Biochemist: The target is a response regulator from Alphaproteobacteria, possibly just one domain of it, and the binder is a nanobody.

Target sequence: MPLTGKRILVVEDEPIIAFSLEDMLLEDGADVVAVGSLEEGLDQVKAGAFDFAILDINLHGKKSYPIAFELVRKGVRFVFASGYGDAEHPAELADVTTLTKPYVLDDIRDIAIDN

Starting nanobody: EVQLVESGGGLVQPGGSLRLSCAASGRTDFVYAMAWFRQAPGQEREFVAGIDLIDDSTLYADSVRGRFTNSRDNSKNTLYLQMNSLRAEDTAVYYCAARPYTTDEDISLLRLYQYWGQGTLVTVSS

Predicted structure:
Amino acid sequence: MPLTGKRILVVEDEPIIAFSLEDMLLEDGADVVAVGSLEEGLDQVKAGAFDFAILDINLHGKKSYPIAFELVRKGVRFVFASGYGDAEHPAELADVTTLTKPYVLDDIRDIAIDN
Amino acid sequence: EVQLVESGGGLVQPGGSLRLSCAASGRTDFVYAMAWFRQAPGQEREFVAGIDLIDDSTLYADSVRGRFTNSRDNSKNTLYLQMNSLRAEDTAVYYCAARPYTTDEDISLLRLYQYWGQGTLVTVSS
């Protein structure tokens, strides 16, 4: 299993998309935590230990940057997933890979494996 | 890139009520806390009431607790301050402020607020 031993955080406010990502990562052997809000995502990053994260850039009308900054602080690699022409990221996040929707779930999976 | 416009100030008698509004526009998707500060003549600007926009929790200065209530509308772009049981010592210019995310979760810290309105005057006098 390519992701065996990996603990992965998924932050996605659309439940069907979150379940699909979780199912795919679980089939690759990952331990997955999926949450749908800025508050829940931030709580998970502060309390948990993750090897990788997949982070929707917009969560209920707010940018997910609080979660992203905490991931950077903890040294956790992650990617953004974005649905449309989002504003430029803060300079501290400029090097983070951003996948513009419509994204292909296999591309997210391939990035998680390369971690 | 965030603009804040306060309204609702005025002259009111002790024991009276006022409701302040703060309309936010621009890059509000980057704003994670909003607060009211006030400044009386010859005094430093002080925290009054704030809302953490991540979890909607509120914080009040001890001097206003039980008399003032923060709230916001469903769009979450307008912050309100309901001020009841007003006292002469509440006389001040009231400022709406907004801040980006910081790791310091204390929303009362004036130095962390990047965006400020022009203020609205509240006078409590007989």

Where is the site?

Structural biologist: It covers the target's helical residues L38, E39, L42, D43, K46, Y65, P66, F69, E70 and R73, plus loop residues G61 to K63 and A87. Nanobody numbering is sequential along the chain. Every structure and outcome here is a computed prediction, and none is an experimental measurement.

Biochemist: The first candidate has two CDR3 mutations, T to H at position 103 and L to P at position 110. The starting design has no reliable pose, so the old contacts are unknown. What would you expect?

Structural biologist: Expect stronger binding, probably, so this becomes the baseline. H103 hydrogen-bonds to target E70 and R73 and rests against R73, while P110 makes no lasting contact. Histidine can both donate and accept hydrogen bonds, which may suit that charged pair, but proline could help by shaping the loop, so neither gets sole credit.

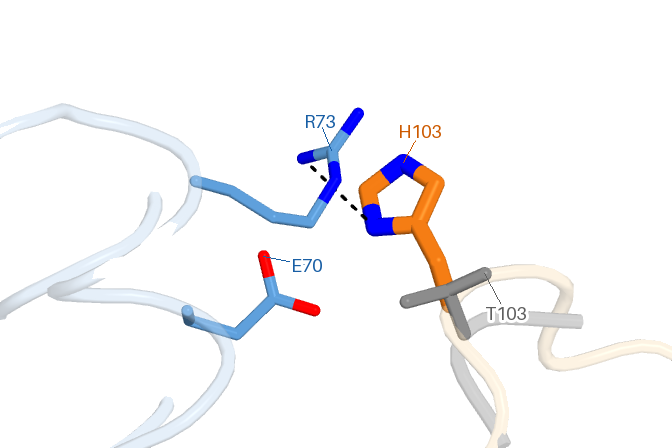
T to H at position 103 beside target E70 and R73, with the old side chain gray, the new one orange and target residues blue. Only one of the repeated predictions is pictured each time, with dashes for its possible hydrogen bonds; the text follows the consensus of the predictions, so the two can differ.

Biochemist: Binder Y101 in CDR3 lies against target P66, F69 and E70 and hydrogen-bonds to E70. Would Y to L at position 101 be a gain or a loss?

Structural biologist: A large predicted loss, and no dependable pose remains. Leucine is hydrophobic, but it lacks the flat ring and the hydroxyl, which probably matter here.

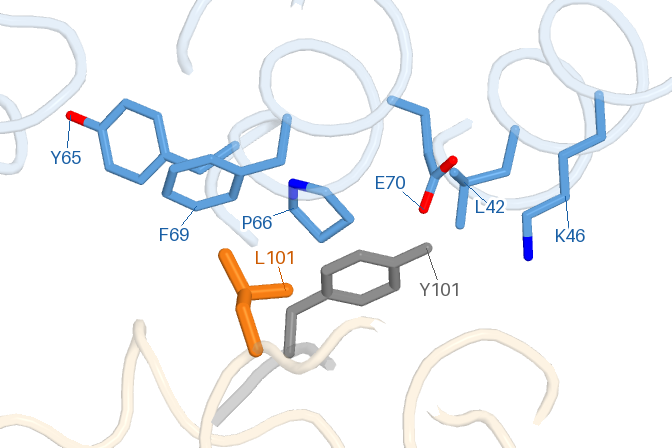
Y to L at position 101, overlaid on the baseline pose, near target P66, F69 and E70.

Biochemist: In CDR2, binder I54 nestles against target L38, E39, L42 and P66. Does I to V at position 54 give the target a stronger partner?

Structural biologist: No, an equivalent one by prediction, so we keep isoleucine. Valine holds L38, E39 and L42 but loses P66, and binder D56 gains a salt bridge to target K62. The patch seems to tolerate a slightly smaller branched hydrophobic residue.

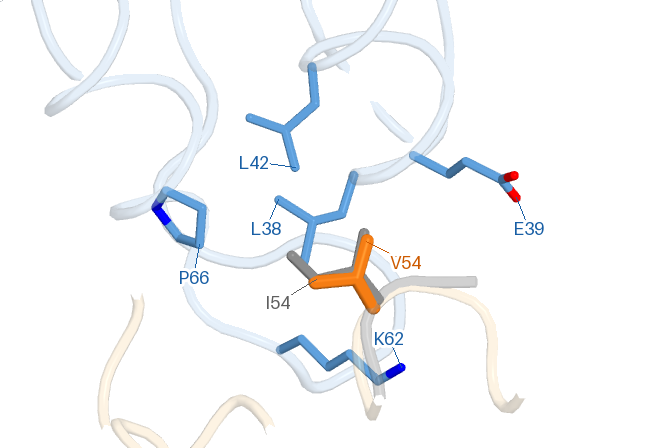
I to V at position 54 among target L38, E39, L42 and P66.

Biochemist: Take R to M at position 27 in CDR1, with Y to T at position 101. R27 only grazes target E88, while Y101 sits on P66, F69 and E70. Does this candidate outperform the baseline?

Structural biologist: No, it is predicted to underperform badly, with no convincing pose. Losing the tyrosine is the likelier cause, given how little R27 touches, though this pair cannot separate them.

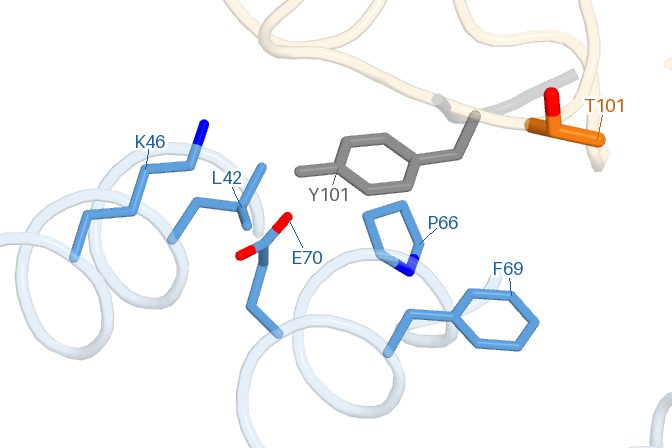
Y to T at position 101, overlaid on the baseline pose, near target P66, F69 and E70.

Biochemist: In CDR1, F30 leans on target Y65 and P90, and the V31 backbone hydrogen-bonds to target K62. Could F to W at position 30, with V to L at position 31, boost predicted binding?

Structural biologist: No, it is predicted to reduce binding, and the pose becomes uncertain. Both side chains grow, which might crowd the loop against the target, but either could be responsible. The baseline stands.

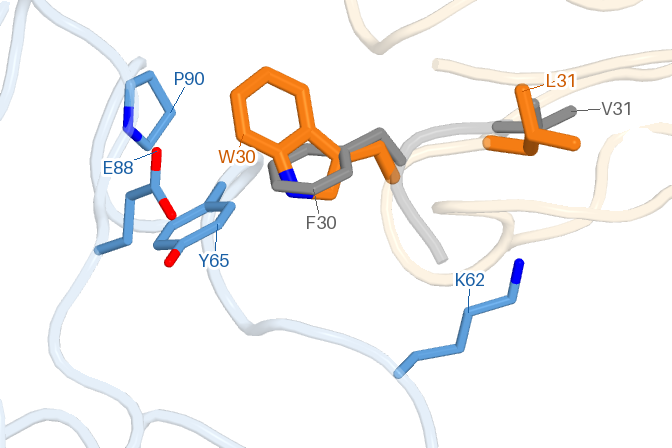
F to W at position 30 and V to L at position 31, near target K62, Y65 and P90.

Biochemist: Binder D55 in CDR2 sits against target E39, acid beside acid. What would you expect from D to H at position 55?

Structural biologist: Stronger binding is expected, and we carry it forward. H55 still touches E39, but as a mostly neutral side chain. Relief of charge repulsion is the likely reason, since it makes no new hydrogen bond or salt bridge.

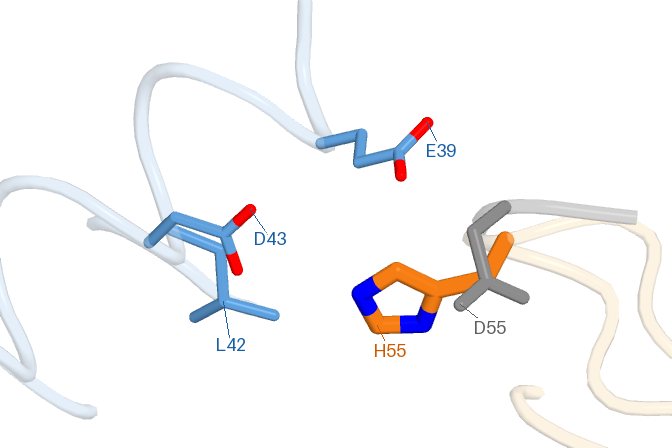
D to H at position 55 beside target E39, L42 and D43.

Biochemist: Would F to I at position 30, giving up the ring that meets target Y65 and P90, be a gain or a loss?

Structural biologist: A predicted gain, so I30 joins the baseline. It contacts target K63 and Y65. The binder's T28 backbone now hydrogen-bonds to K62, and its D29 forms a backbone hydrogen bond and a salt bridge with K63, although Y101 loses a hydrogen bond to target K46. The smaller side chain may let CDR1 settle along the target's lysine-bearing loop.

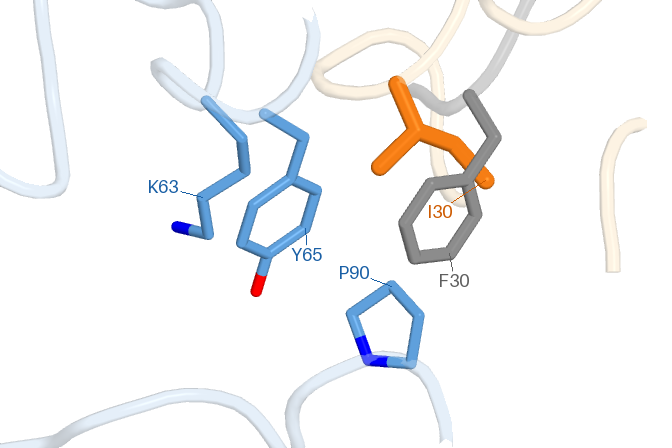
F to I at position 30 near target K63, Y65 and P90.

Biochemist: Consider D to H at position 29 with H to Y at position 103. D29 has those bonds to target K63, and H103 bonds to target E70 and R73. Is this a stronger partner?

Structural biologist: No, a much weaker one in the prediction. H29 still touches K63 and Y103 still touches R73, but their hydrogen bonds and the salt bridge vanish, and binder I30 slips off K63. Contact alone apparently cannot replace the polar bonds, though I cannot divide the blame between the mutations.

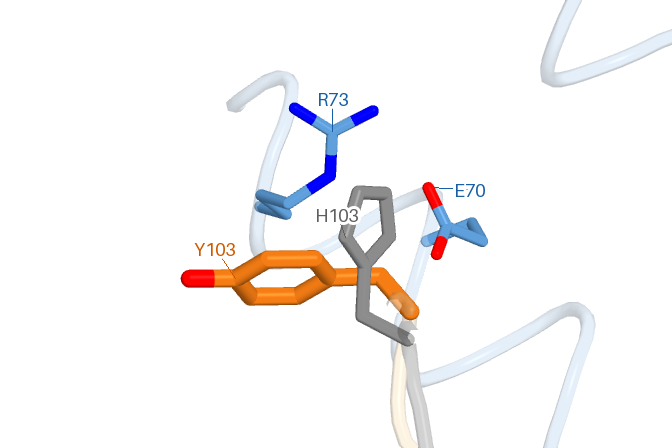
H to Y at position 103 beside target E70 and R73.

Biochemist: Binder L53 in CDR2 just brushes target K62. Y101 now lies against target L42, P66, F69 and E70, still bonded to E70. Does L to I at position 53, with Y to R at position 101, outperform the baseline?

Structural biologist: No, it falls far short in the model and has no trustworthy pose. Arginine could in principle pair with E70, but probably suits the nonpolar surroundings poorly. The effect of I53 is not isolated.

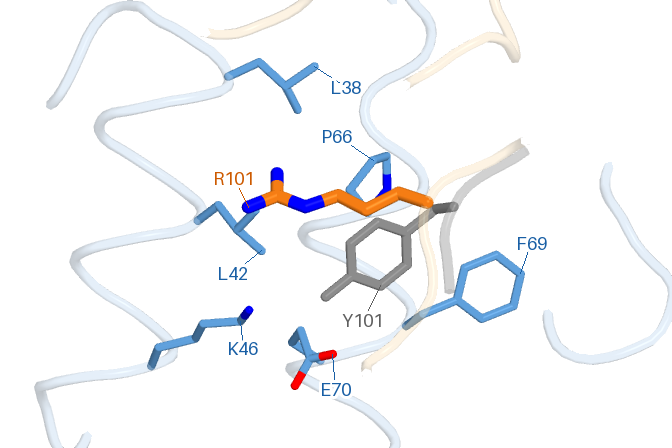
Y to R at position 101, overlaid on the baseline pose, near target L42, P66, F69 and E70.

Biochemist: Could Y to T at position 101 boost predicted binding on its own, with threonine facing the same four target residues?

Structural biologist: No, computed binding drops sharply, and no clear pose emerges. So this mutation is damaging even without M27. Threonine has a hydroxyl, but is presumably too short to cover the patch or reach E70.

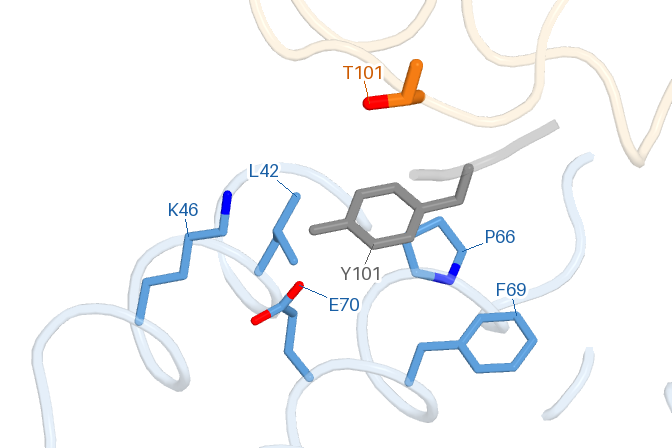
Y to T at position 101, overlaid on the baseline pose, facing target L42, P66, F69 and E70.

Biochemist: What would you expect from I to H at position 54, where isoleucine meets target L38, E39, L42 and P66?

Structural biologist: Expect much weaker binding, with the pose unresolved. Since valine is tolerated, I infer that this largely greasy patch prefers a compact aliphatic group to a polar ring.

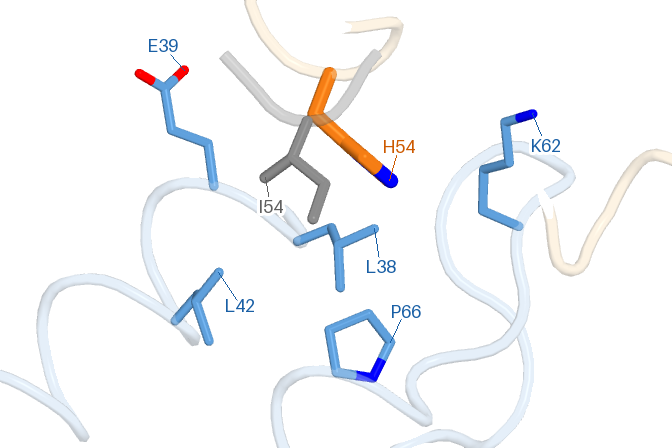
I to H at position 54, overlaid on the baseline pose, among target L38, E39, L42 and P66.

Biochemist: Binder T28 hydrogen-bonds to target K62 through its backbone. Would T to S at position 28 be a gain or a loss?

Structural biologist: Neither one, as computed, and threonine stays. Serine makes the same backbone bond, so the missing methyl group seems unimportant.

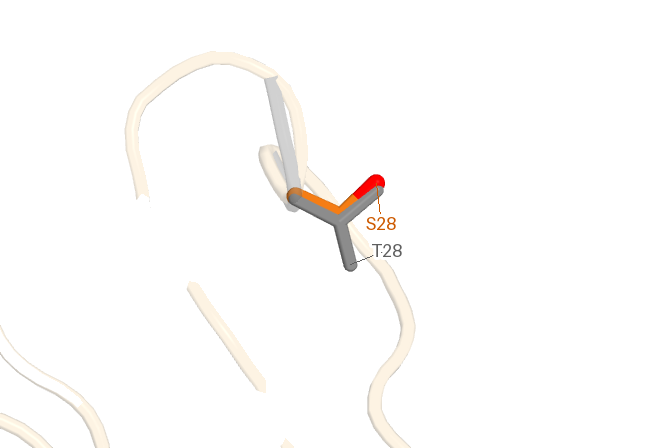
T to S at position 28, with no target residue close enough to draw.

Biochemist: Does Y to D at position 101, replacing the ring on target L42, P66, F69 and E70, make a stronger partner?

Structural biologist: No, a far weaker one is predicted, without a credible pose. Aspartate gives up the ring's broad contact and would put a negative charge near E70, and both probably hurt.

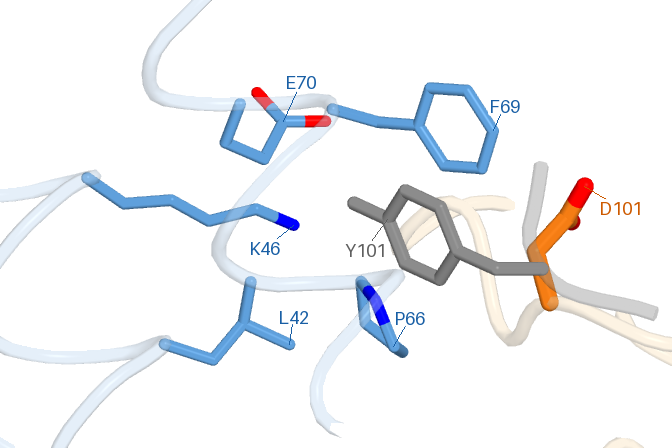
Y to D at position 101, overlaid on the baseline pose, near target L42, P66, F69 and E70.

Biochemist: In CDR1, Y32 rests on target L38 and P66 and hydrogen-bonds to the K63 backbone. Does Y to F at position 32 outperform the baseline?

Structural biologist: No, they are predicted to perform alike, so tyrosine stays. F32 loses that bond but touches L38, K63, Y65 and P66. Binder T28 and D29 lose their bonds to K62 and K63, while binder R27 bonds to the target's E88 backbone, and the L53 and I54 backbones bond to K62. These exchanges seem to balance.

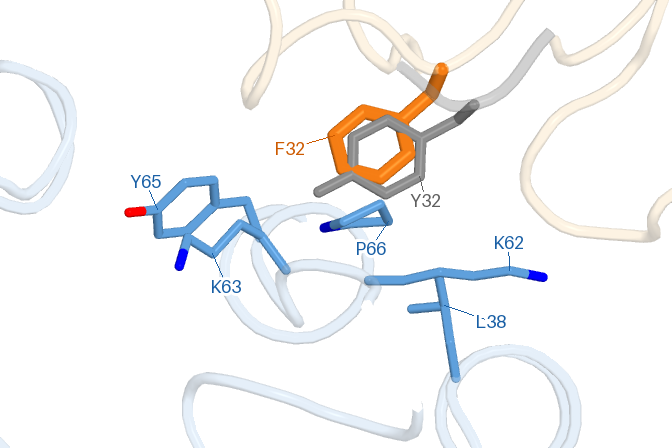
Y to F at position 32 near target L38, K63, Y65 and P66.

Biochemist: D29 grips target K63, and Y101 covers target L42, P66, F69 and E70. Could D to H at position 29, with Y to H at position 101, boost predicted binding?

Structural biologist: No, it is expected to reduce binding greatly, leaving no well-defined pose. Histidine is aromatic, but smaller and more polar than tyrosine, and position 29 loses its negative charge. Either change might be enough.

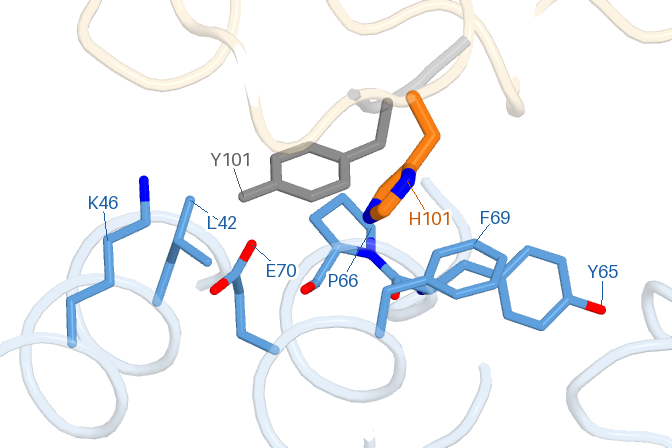
Y to H at position 101, overlaid on the baseline pose, near target L42, P66, F69 and E70.

Biochemist: L53 skims target K62, and I54 contacts target L38, E39, L42 and P66. What would you expect from L to R at position 53 with I to Q at position 54?

Structural biologist: Expect much weaker binding, and no reliable pose. Glutamine puts a polar group on the greasy patch, and arginine may be repelled by K62, but their effects cannot be separated.

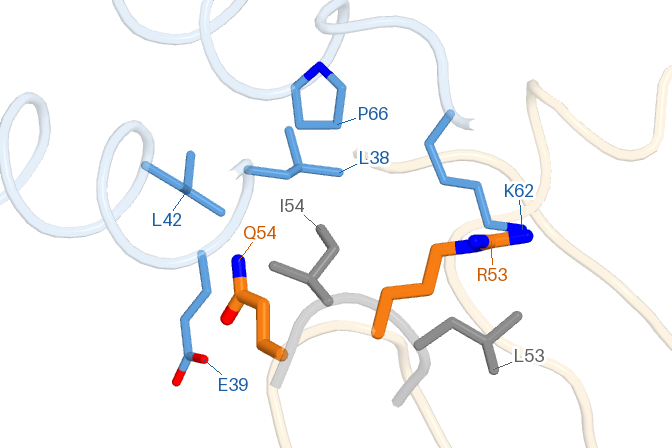
L to R at position 53 and I to Q at position 54, overlaid on the baseline pose, near target L38, L42 and K62.

Biochemist: Which design comes out best overall?

Structural biologist: The one with F to I at position 30, D to H at position 55, T to H at position 103 and L to P at position 110. It is predicted to bind far better than the start, with a confidently modelled interface.

Final nanobody: EVQLVESGGGLVQPGGSLRLSCAASGRTDIVYAMAWFRQAPGQEREFVAGIDLIHDSTLYADSVRGRFTNSRDNSKNTLYLQMNSLRAEDTAVYYCAARPYTHDEDISLPRLYQYWGQGTLVTVSS

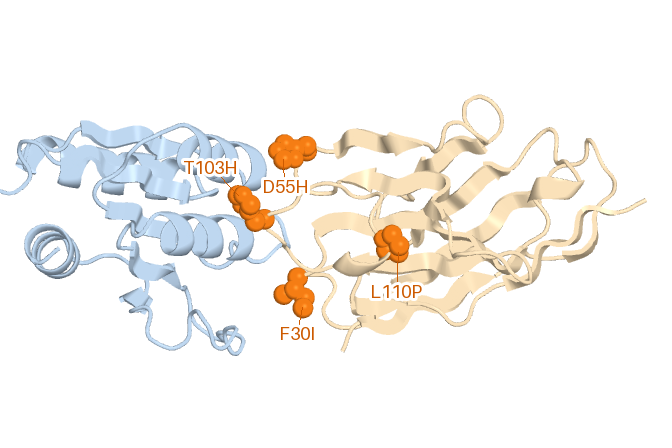
The final complex, with the target pale blue, the binder pale orange and side chains that differ from the start as orange spheres.

Biochemist: So what does this target want from a binder?

Structural biologist: The predictions favor tyrosine at binder position 101, spanning target L42, P66, F69 and E70, and a branched hydrophobic residue, isoleucine or valine, at 54 against L38 and L42. In CDR1, they favor isoleucine over phenylalanine at 30 and accept either tyrosine or phenylalanine at 32, while the backbones of 28 and 31 hold target K62.

Around that core, the best design matches the target's charges: binder D29 pairs with K63, binder E105 with K46, and binder H103 bonds to E70 and R73. Those positions are less certain, because 29 and 103 change only alongside other mutations and 105 never changes. At 55, beside target E39, histidine is preferred to aspartate.

The predictions argue against replacing Y101, placing polar residues at 54 or an acid at 55, enlarging 30 and 31 together, and giving up the polar bonds of 29 and 103 together.